Reading a nanobody interface with Cx9C motif-containing protein 4

The target is mitochondrial Cx9C motif-containing protein 4 from Exobasidiomycetes, possibly just one domain of it. The site is mostly helical, with contributions from loops, and mixes hydrophobic side chains with glutamines and charged residues. Every structure and binding outcome here is a computer prediction, and none has been measured.

Target sequence: MPSDNLDGDSPCHPHACAIQSCMQKTWDQDKCQALIDDLHRCCARFYIKKPGAATESCPLESVVRKRLKGMNEDGLLKDMEKNAK

Starting nanobody: DVQLVESGGGSVQAGGSLRLSCAASGKDMELQFMGWFRQAPGKEREGVAAGFIGWPTRYYADSVKGRFTVSLDNAENTVYLQMNSLKPEDTALYYCAATWETRDSGGNLVRYLYWGQGTQVTVSS

Here is the predicted structure of the unmutated complex.
Amino acid sequence: MPSDNLDGDSPCHPHACAIQSCMQKTWDQDKCQALIDDLHRCCARFYIKKPGAATESCPLESVVRKRLKGMNEDGLLKDMEKNAK
Amino acid sequence: DVQLVESGGGSVQAGGSLRLSCAASGKDMELQFMGWFRQAPGKEREGVAAGFIGWPTRYYADSVKGRFTVSLDNAENTVYLQMNSLKPEDTALYYCAATWETRDSGGNLVRYLYWGQGTQVTVSS
Repeated sequence: MPSDNLDGDSPCHPHACAIQSCMQKTWDQDKCQALIDDLHRCCARFYIKKPGAATESCPLESVVRKRLKGMNEDGLLKDMEKNAK
Repeated sequence: DVQLVESGGGSVQAGGSLRLSCAASGKDMELQFMGWFRQAPGKEREGVAAGFIGWPTRYYADSVKGRFTVSLDNAENTVYLQMNSLKPEDTALYYCAATWETRDSGGNLVRYLYWGQGTQVTVSS
């Protein structure tokens, strides 16, 4: 289980590493989708905790919001929208 | 309907360069992933280079790192593969591949994988 590492030097980096390993081995998005989804949940928590920040492991905040809508993560999405004002 | 339109293949001498392009079109679906795969005669298809839409991370096969660069143009739904320092071992049929997502009638996410026709790359010694 990758760690979020939200307060460290590279937030969500362990999640990104897990995806990297899976994608280089399988080259199959479906086989890696659970890891990809976990990264987006981590990145949502990152943007909730540090609005306006960035990390190399995460897509842009707008991309994360769009992905969460597709994942039915209404709770995380609501928390992100509180910080968007 | 989804279409993947490839271009840029051809023949070059070892050490040469080629640039492949693949433009994707689709309606009412969200493009997620684009990449390049290749298959040489008698070998299994292998991933070459890829990335996700909206994400700066790129993935490369170890055999091409430092020589090939994949880039995505989100505005044009186009993926490129810049191939430098080509070797005879790079000779293969190169395929563009992409995934799209949509929701079915029950509201479930469905992902589709589409492949281009392939474009031949031949590198002579």

Residues are numbered sequentially along each chain, without an antibody numbering scheme. Mutations are always in the binder, and each trial is compared with the working design, the best one so far.

At the start, the binder's CDR2 lays F52, W55 and Y59 across a hydrophobic patch that includes target I19, M23, I36 and L39. Binder E30, E101 and R111 form salt bridges with target K66, R67 and D30, respectively.

Would A50P with R111Y help or hurt the interaction? The prediction is that they hurt badly. Before the change, A50 in CDR2 rests against target W27, while R111 in CDR3 pairs with target D30 and hydrogen-bonds to Q33. Proline restricts the backbone and tyrosine removes a charge, but the mutant has no reliable placement on the target, so we cannot assign blame.

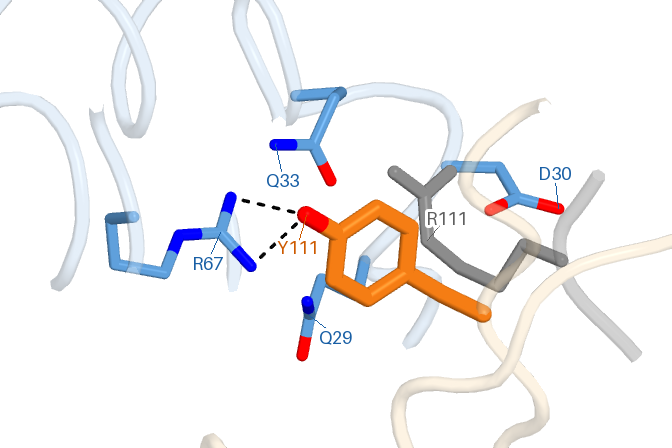
R111Y is shown with target Q29, D30, Q33 and R67, with the old side chain gray, the new one orange and target residues blue. Here and below, any dashes link polar atoms that lie close in one sampled model; only those that persist from model to model count as bonds in the text.

Is there any binding penalty from P56N with R111L? Yes, a predicted penalty. P56 in CDR2 only grazes target E56, and asparagine finds no lasting partner. L111 lies against target Q29 and D30 but cannot supply the salt bridge or hydrogen bond, a plausible source of the loss. We keep neither.

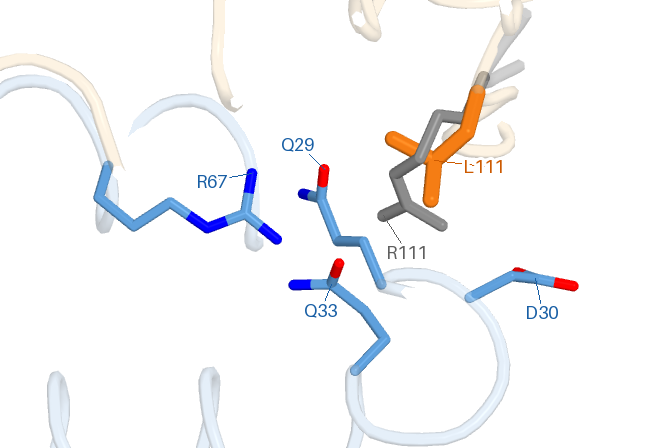
R111L is shown with target Q29, D30, Q33 and R67.

Is there any binding benefit from Y59R with L109V? None; they are a large predicted liability. Y59 covers target I19, Q20, M23 and W27, and L109 in CDR3 touches target G70. A charge may suit the largely hydrophobic surface under position 59 poorly, but the modelled complex is too uncertain to show new contacts.

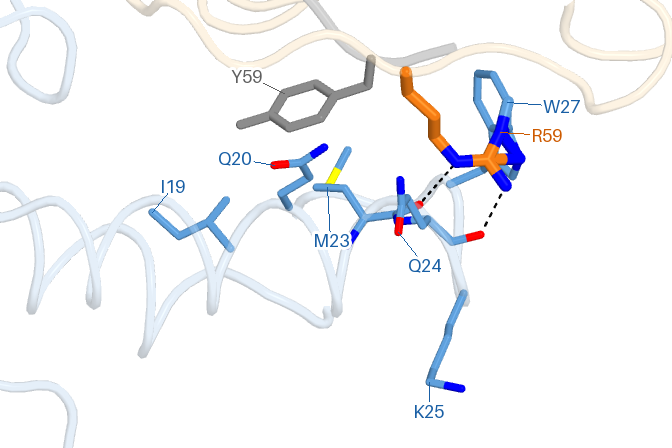
Y59R is shown with target I19, Q20, M23, K25, W27 and Q24.

Would A50S with G54V help or hurt? They hurt, in the prediction. Serine keeps alanine's contact with target W27. In CDR2, G54 skims target P59, L60 and V63, whereas valine settles against V63, and neighboring binder W55 loses target I19. The branched side chain may disturb the loop, though the serine could also contribute.

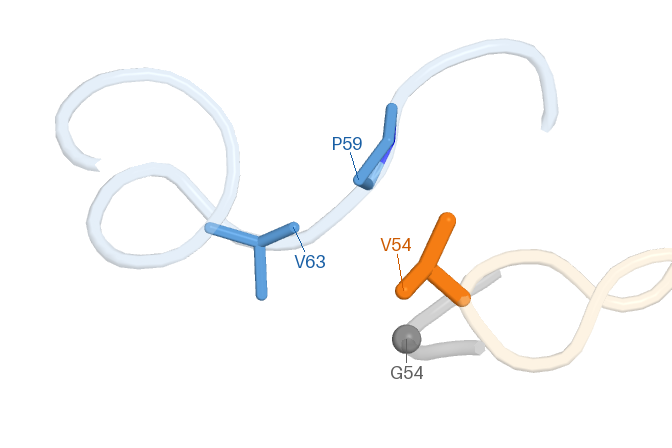
G54V is shown with target P59 and V63.

Does R111A carry a binding penalty? Yes, the model predicts one. Alanine still touches target Q29, as binder F33 now does too, but the bonds to target D30 and Q33 are gone. This single mutation suggests that arginine's polar contacts are worth having, despite the like charge of target R67 nearby.

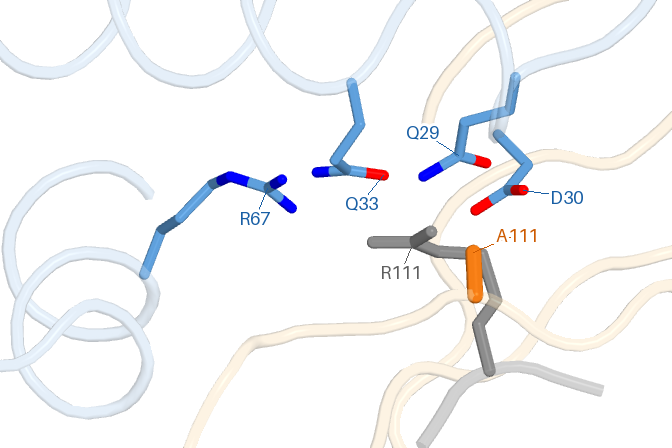
R111A is shown with target Q29, D30, Q33 and R67.

Any binding benefit from G54Y? No predicted benefit, and no harm. The ring reaches target H40 and V63, while binder F52 loses target M23. The gain and loss may cancel. Position 54 can evidently hold a large side chain here, but the working design keeps glycine.

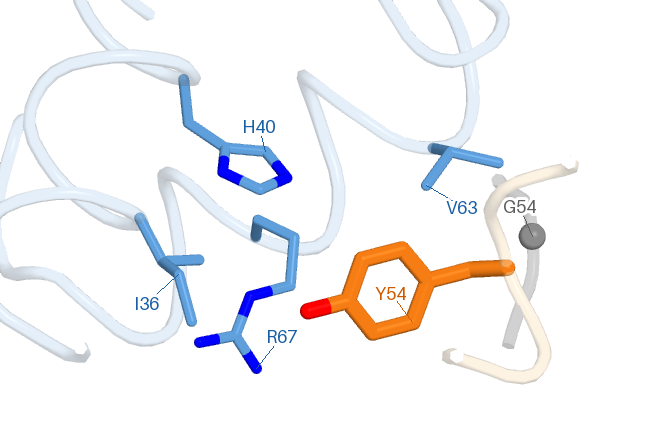
G54Y is shown with target I36, H40, V63 and R67.

Would P56R help or hurt? It is predicted to help. Where proline hardly reaches target E56, arginine lies along it and hydrogen-bonds to the backbone of target C58. Elsewhere, binder Q32 gains a hydrogen bond to target Q29, and F52 loses target M23. A long hydrogen-bond donor seems to suit this acidic loop, and R56 joins the working design.

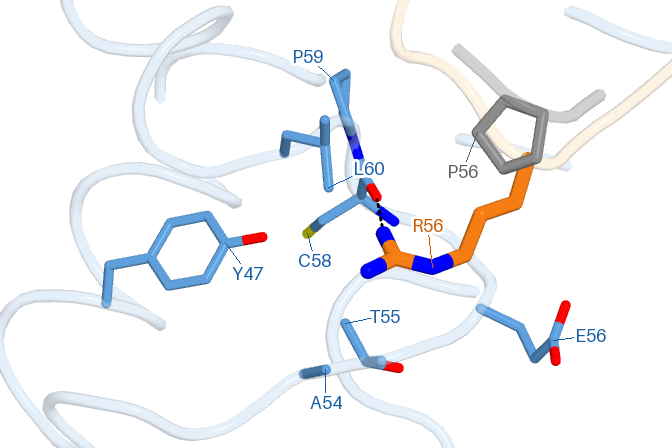
P56R is shown with target Y47, A54, T55, E56, C58, P59 and L60.

Any binding penalty from T57R with Y59I? None; the pair is a predicted bonus. T57 in CDR2 merely brushes target E56, but arginine forms a salt bridge with it, hydrogen-bonds to target H13 and Q20, and lies against A16. I59 keeps target Q20, M23 and W27, trading I19 for Q24. Binder W55 swaps target I36 for A16 and a hydrogen bond to the S57 backbone, and F52 regains target M23, although the Q32 bond and A50's firm contact fade. Arginine's new bonds are an attractive explanation, but the mutations arrive together, and both are carried forward.

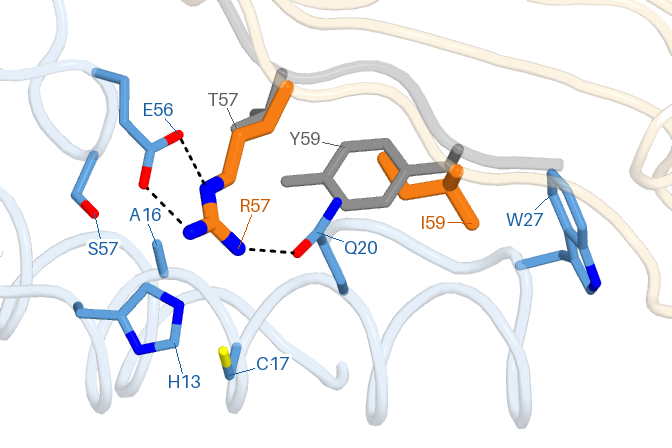
Y59I and T57R are shown with target H13, A16, C17, Q20, W27, E56 and S57.

Does binding benefit from G54L with R57K? No, it is predicted to suffer greatly. By now the G54 backbone hydrogen-bonds to that of target L60. Leucine gives this up for contact with target V63, and binder W55 loses target C58. Lysine keeps the positive charge, yet loses the salt bridge and only grazes target H13 and Q20. Arginine's broad guanidinium group can probably link partners that lysine cannot, though either mutation could drive the decline.

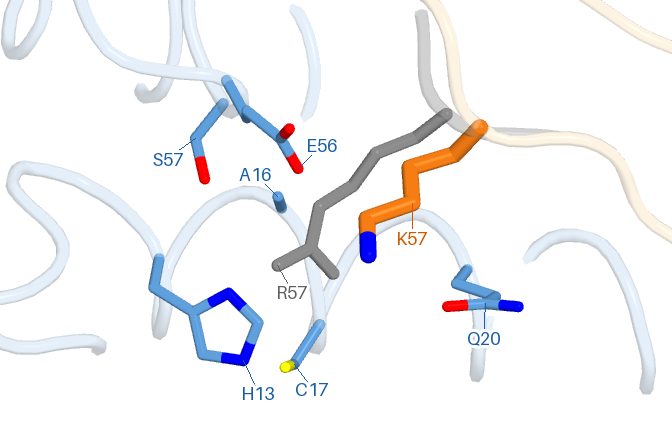
R57K is shown with target H13, A16, C17, Q20, E56 and S57.

Would A50G with W100F help or hurt? They help, according to the model. Position 50 only skims target W27 before and after, and position 100 in CDR3 has no stable target contact with either ring. Binder Q32 recovers its hydrogen bond to target Q29. Smaller residues might let the loops settle, but the contacts at the mutated positions do not explain the gain. Both enter the working design.

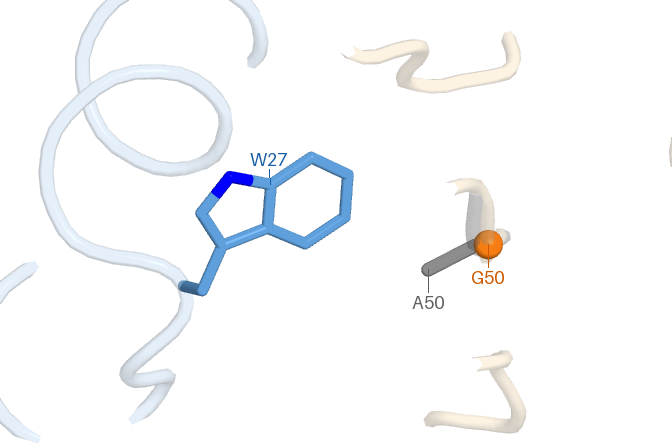
A50G is shown with target W27.

Is there a binding penalty from G50E? Yes, a large predicted one. Glutamate presses against target W27, which glycine scarcely touches, and binder Q32 loses its bond to target Q29. More contact can be costly: a carboxylate beside an aromatic ring probably sheds water without finding a compensating charge.

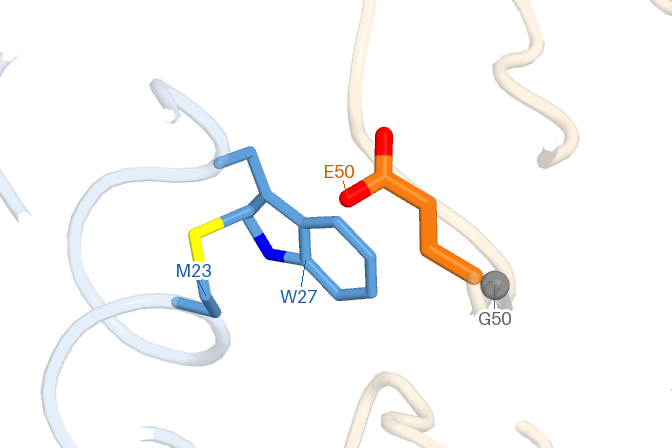
G50E is shown with target M23 and W27.

Any binding benefit from W55V with R57I? None, and the model counts them a liability. W55 spans target A16, I19, Q20, L39, C58 and P59, while valine reaches only P59. I57 touches target A16, I19 and Q20 but makes none of arginine's polar bonds. The hydrogen bonds from binder Q32 and G54 also vanish. Lost hydrophobic coverage and lost bonds are both likely costs.

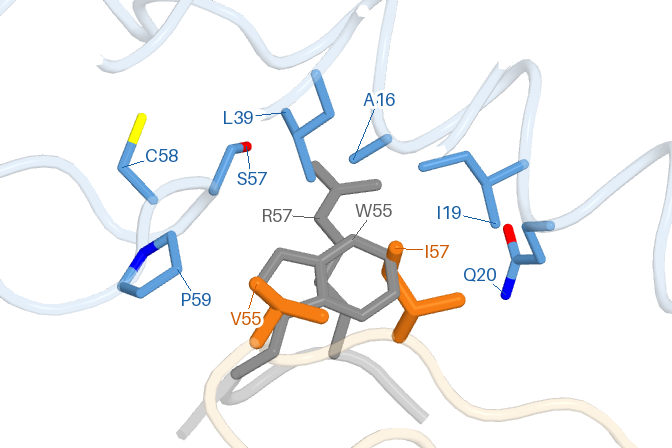
W55V and R57I are shown with target A16, I19, Q20, L39, S57, C58 and P59.

Would F33W with G50A help or hurt? The expected effect is to hurt. In CDR1, tryptophan keeps phenylalanine's contact with target M23 and adds a hydrogen bond to Q29, while alanine meets target W27 more fully than glycine. These apparent gains do not account for the result. Crowding is possible, but we cannot tie it to either mutation.

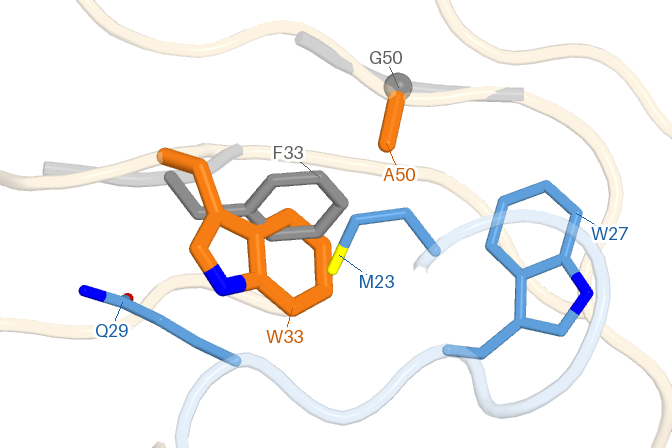
F33W and G50A are shown with target M23, W27 and Q29.

Any binding penalty from G50I with I59S? Yes, the predicted penalty is heavy. I50 pushes against target M23 and W27, while serine withdraws from target Q20, M23, Q24 and W27. Binder F33 and F52 change partners, and R57 loses its salt bridge to target E56. Moving bulk from position 59 to 50 seems to reseat the binder unfavorably.

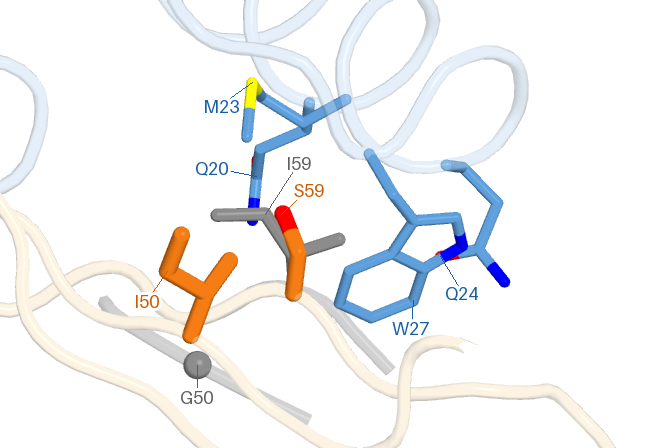
I59S and G50I are shown with target Q20, M23, Q24 and W27.

Do R57M and L109P bring any binding benefit? No, they are a predicted liability. Methionine touches target I19 and Q20 but drops the bonds to H13, Q20 and E56, and proline retreats from target G70. Binder W55 shifts from target A16 and S57 toward I36 and H40, and the salt bridge from binder E30 to target K66 breaks. Again, a decline accompanies the loss of R57.

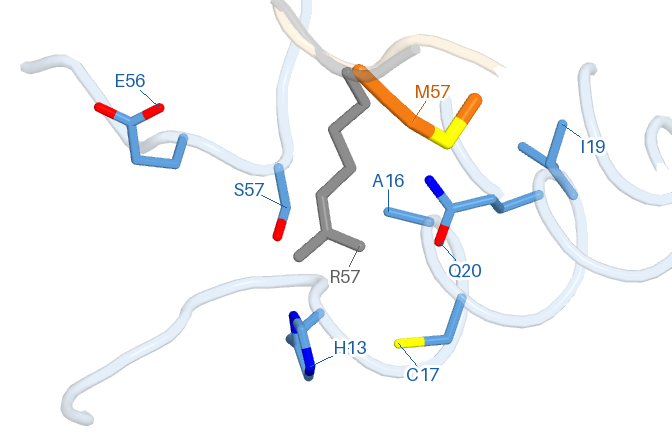
R57M is shown with target H13, A16, C17, I19, Q20, E56 and S57.

Would L109A help or hurt? Neither, really, as modelled. Alanine hardly reaches target G70, but binder R103 takes up contact there. Binder E30 loses its salt bridge and R111 loses target Q29, with no evident net cost. L109 stays, though it looks dispensable.

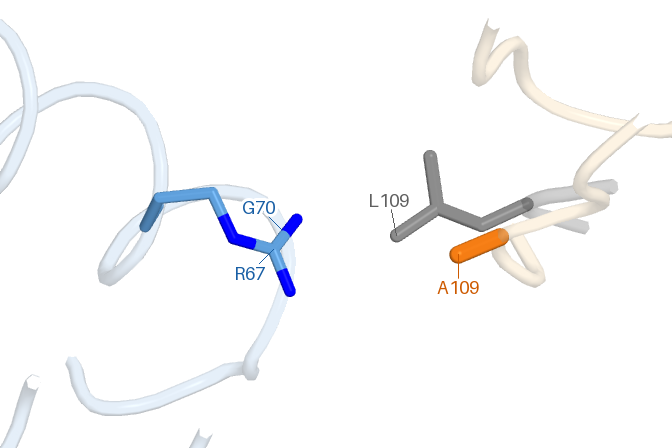
L109A is shown with target R67 and G70.

Is there any binding penalty from I59V with E101Y? Yes, one is predicted. Valine keeps the same target partners as isoleucine with slightly less bulk. In CDR3, tyrosine touches and hydrogen-bonds to target R67, replacing glutamate's salt bridge, while binder E30 and Q32 lose their polar links. The missing charge pair is a reasonable suspect, but valine is not cleared.

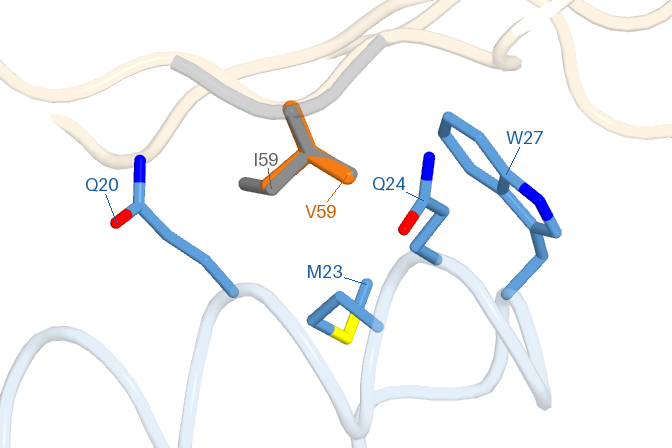
I59V is shown with target Q20, M23, Q24 and W27.

Any binding benefit from L109P alone? No benefit and no harm are predicted. As with alanine, contact with target G70 thins, binder E30 loses its salt bridge, and R111 loses target Q29. We keep leucine. Since proline is tolerated by itself, R57M probably caused the decline when the two were paired.

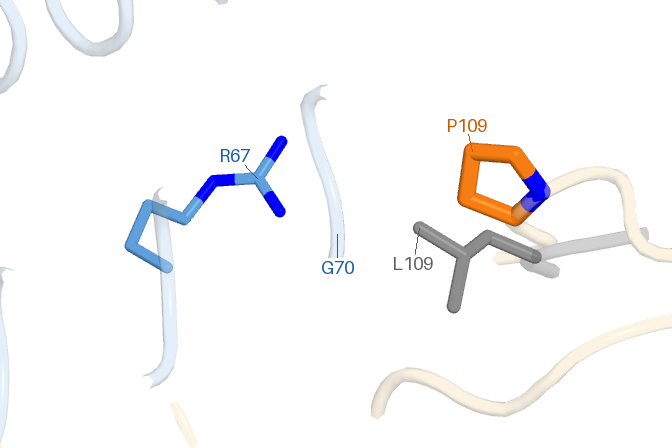
L109P is shown with target R67 and G70.

The best design overall carries A50G, P56R, T57R, Y59I and W100F. It is predicted to bind far better than the start, with a confidently modelled interface.

Final nanobody: DVQLVESGGGSVQAGGSLRLSCAASGKDMELQFMGWFRQAPGKEREGVAGGFIGWRRRIYADSVKGRFTVSLDNAENTVYLQMNSLKPEDTALYYCAATFETRDSGGNLVRYLYWGQGTQVTVSS

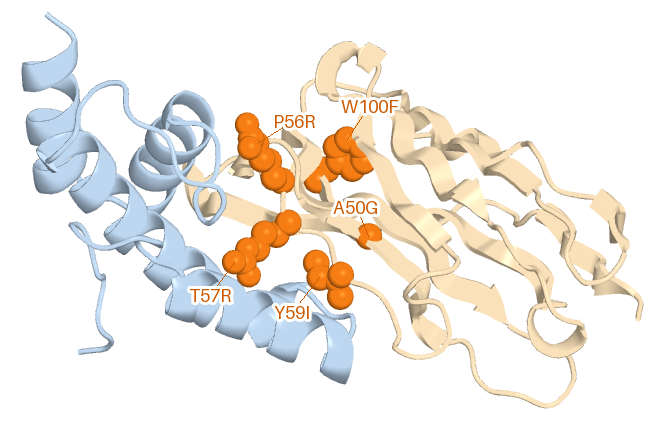
The whole final complex is shown with the target pale blue, the binder pale orange and the side chains that differ from the start as orange spheres.

So what does this target want? The predictions favor a hydrophobic center, with binder F33 and F52 on target M23, framework F37 on target W27, a large aromatic at binder 55, and isoleucine at 59. Around it they favor arginine at 57 to link target H13, Q20 and E56, arginine at 111 for target D30 and Q33, and, less certainly, glutamate at 101 facing target R67. R56 helps when introduced, although it holds no steady contact in the final complex, and F100 is supported only together with G50.

The predictions also favor keeping binder position 50 tiny and uncharged. Glycine is a sound choice at 54, where its backbone meets target L60, although tyrosine is tolerated in the starting design. Position 109 is forgiving. The changes to avoid are acid or bulk at 50, a small or charged residue at 59, and trading the arginines at 57 and 111 for side chains that offer only hydrophobic contact.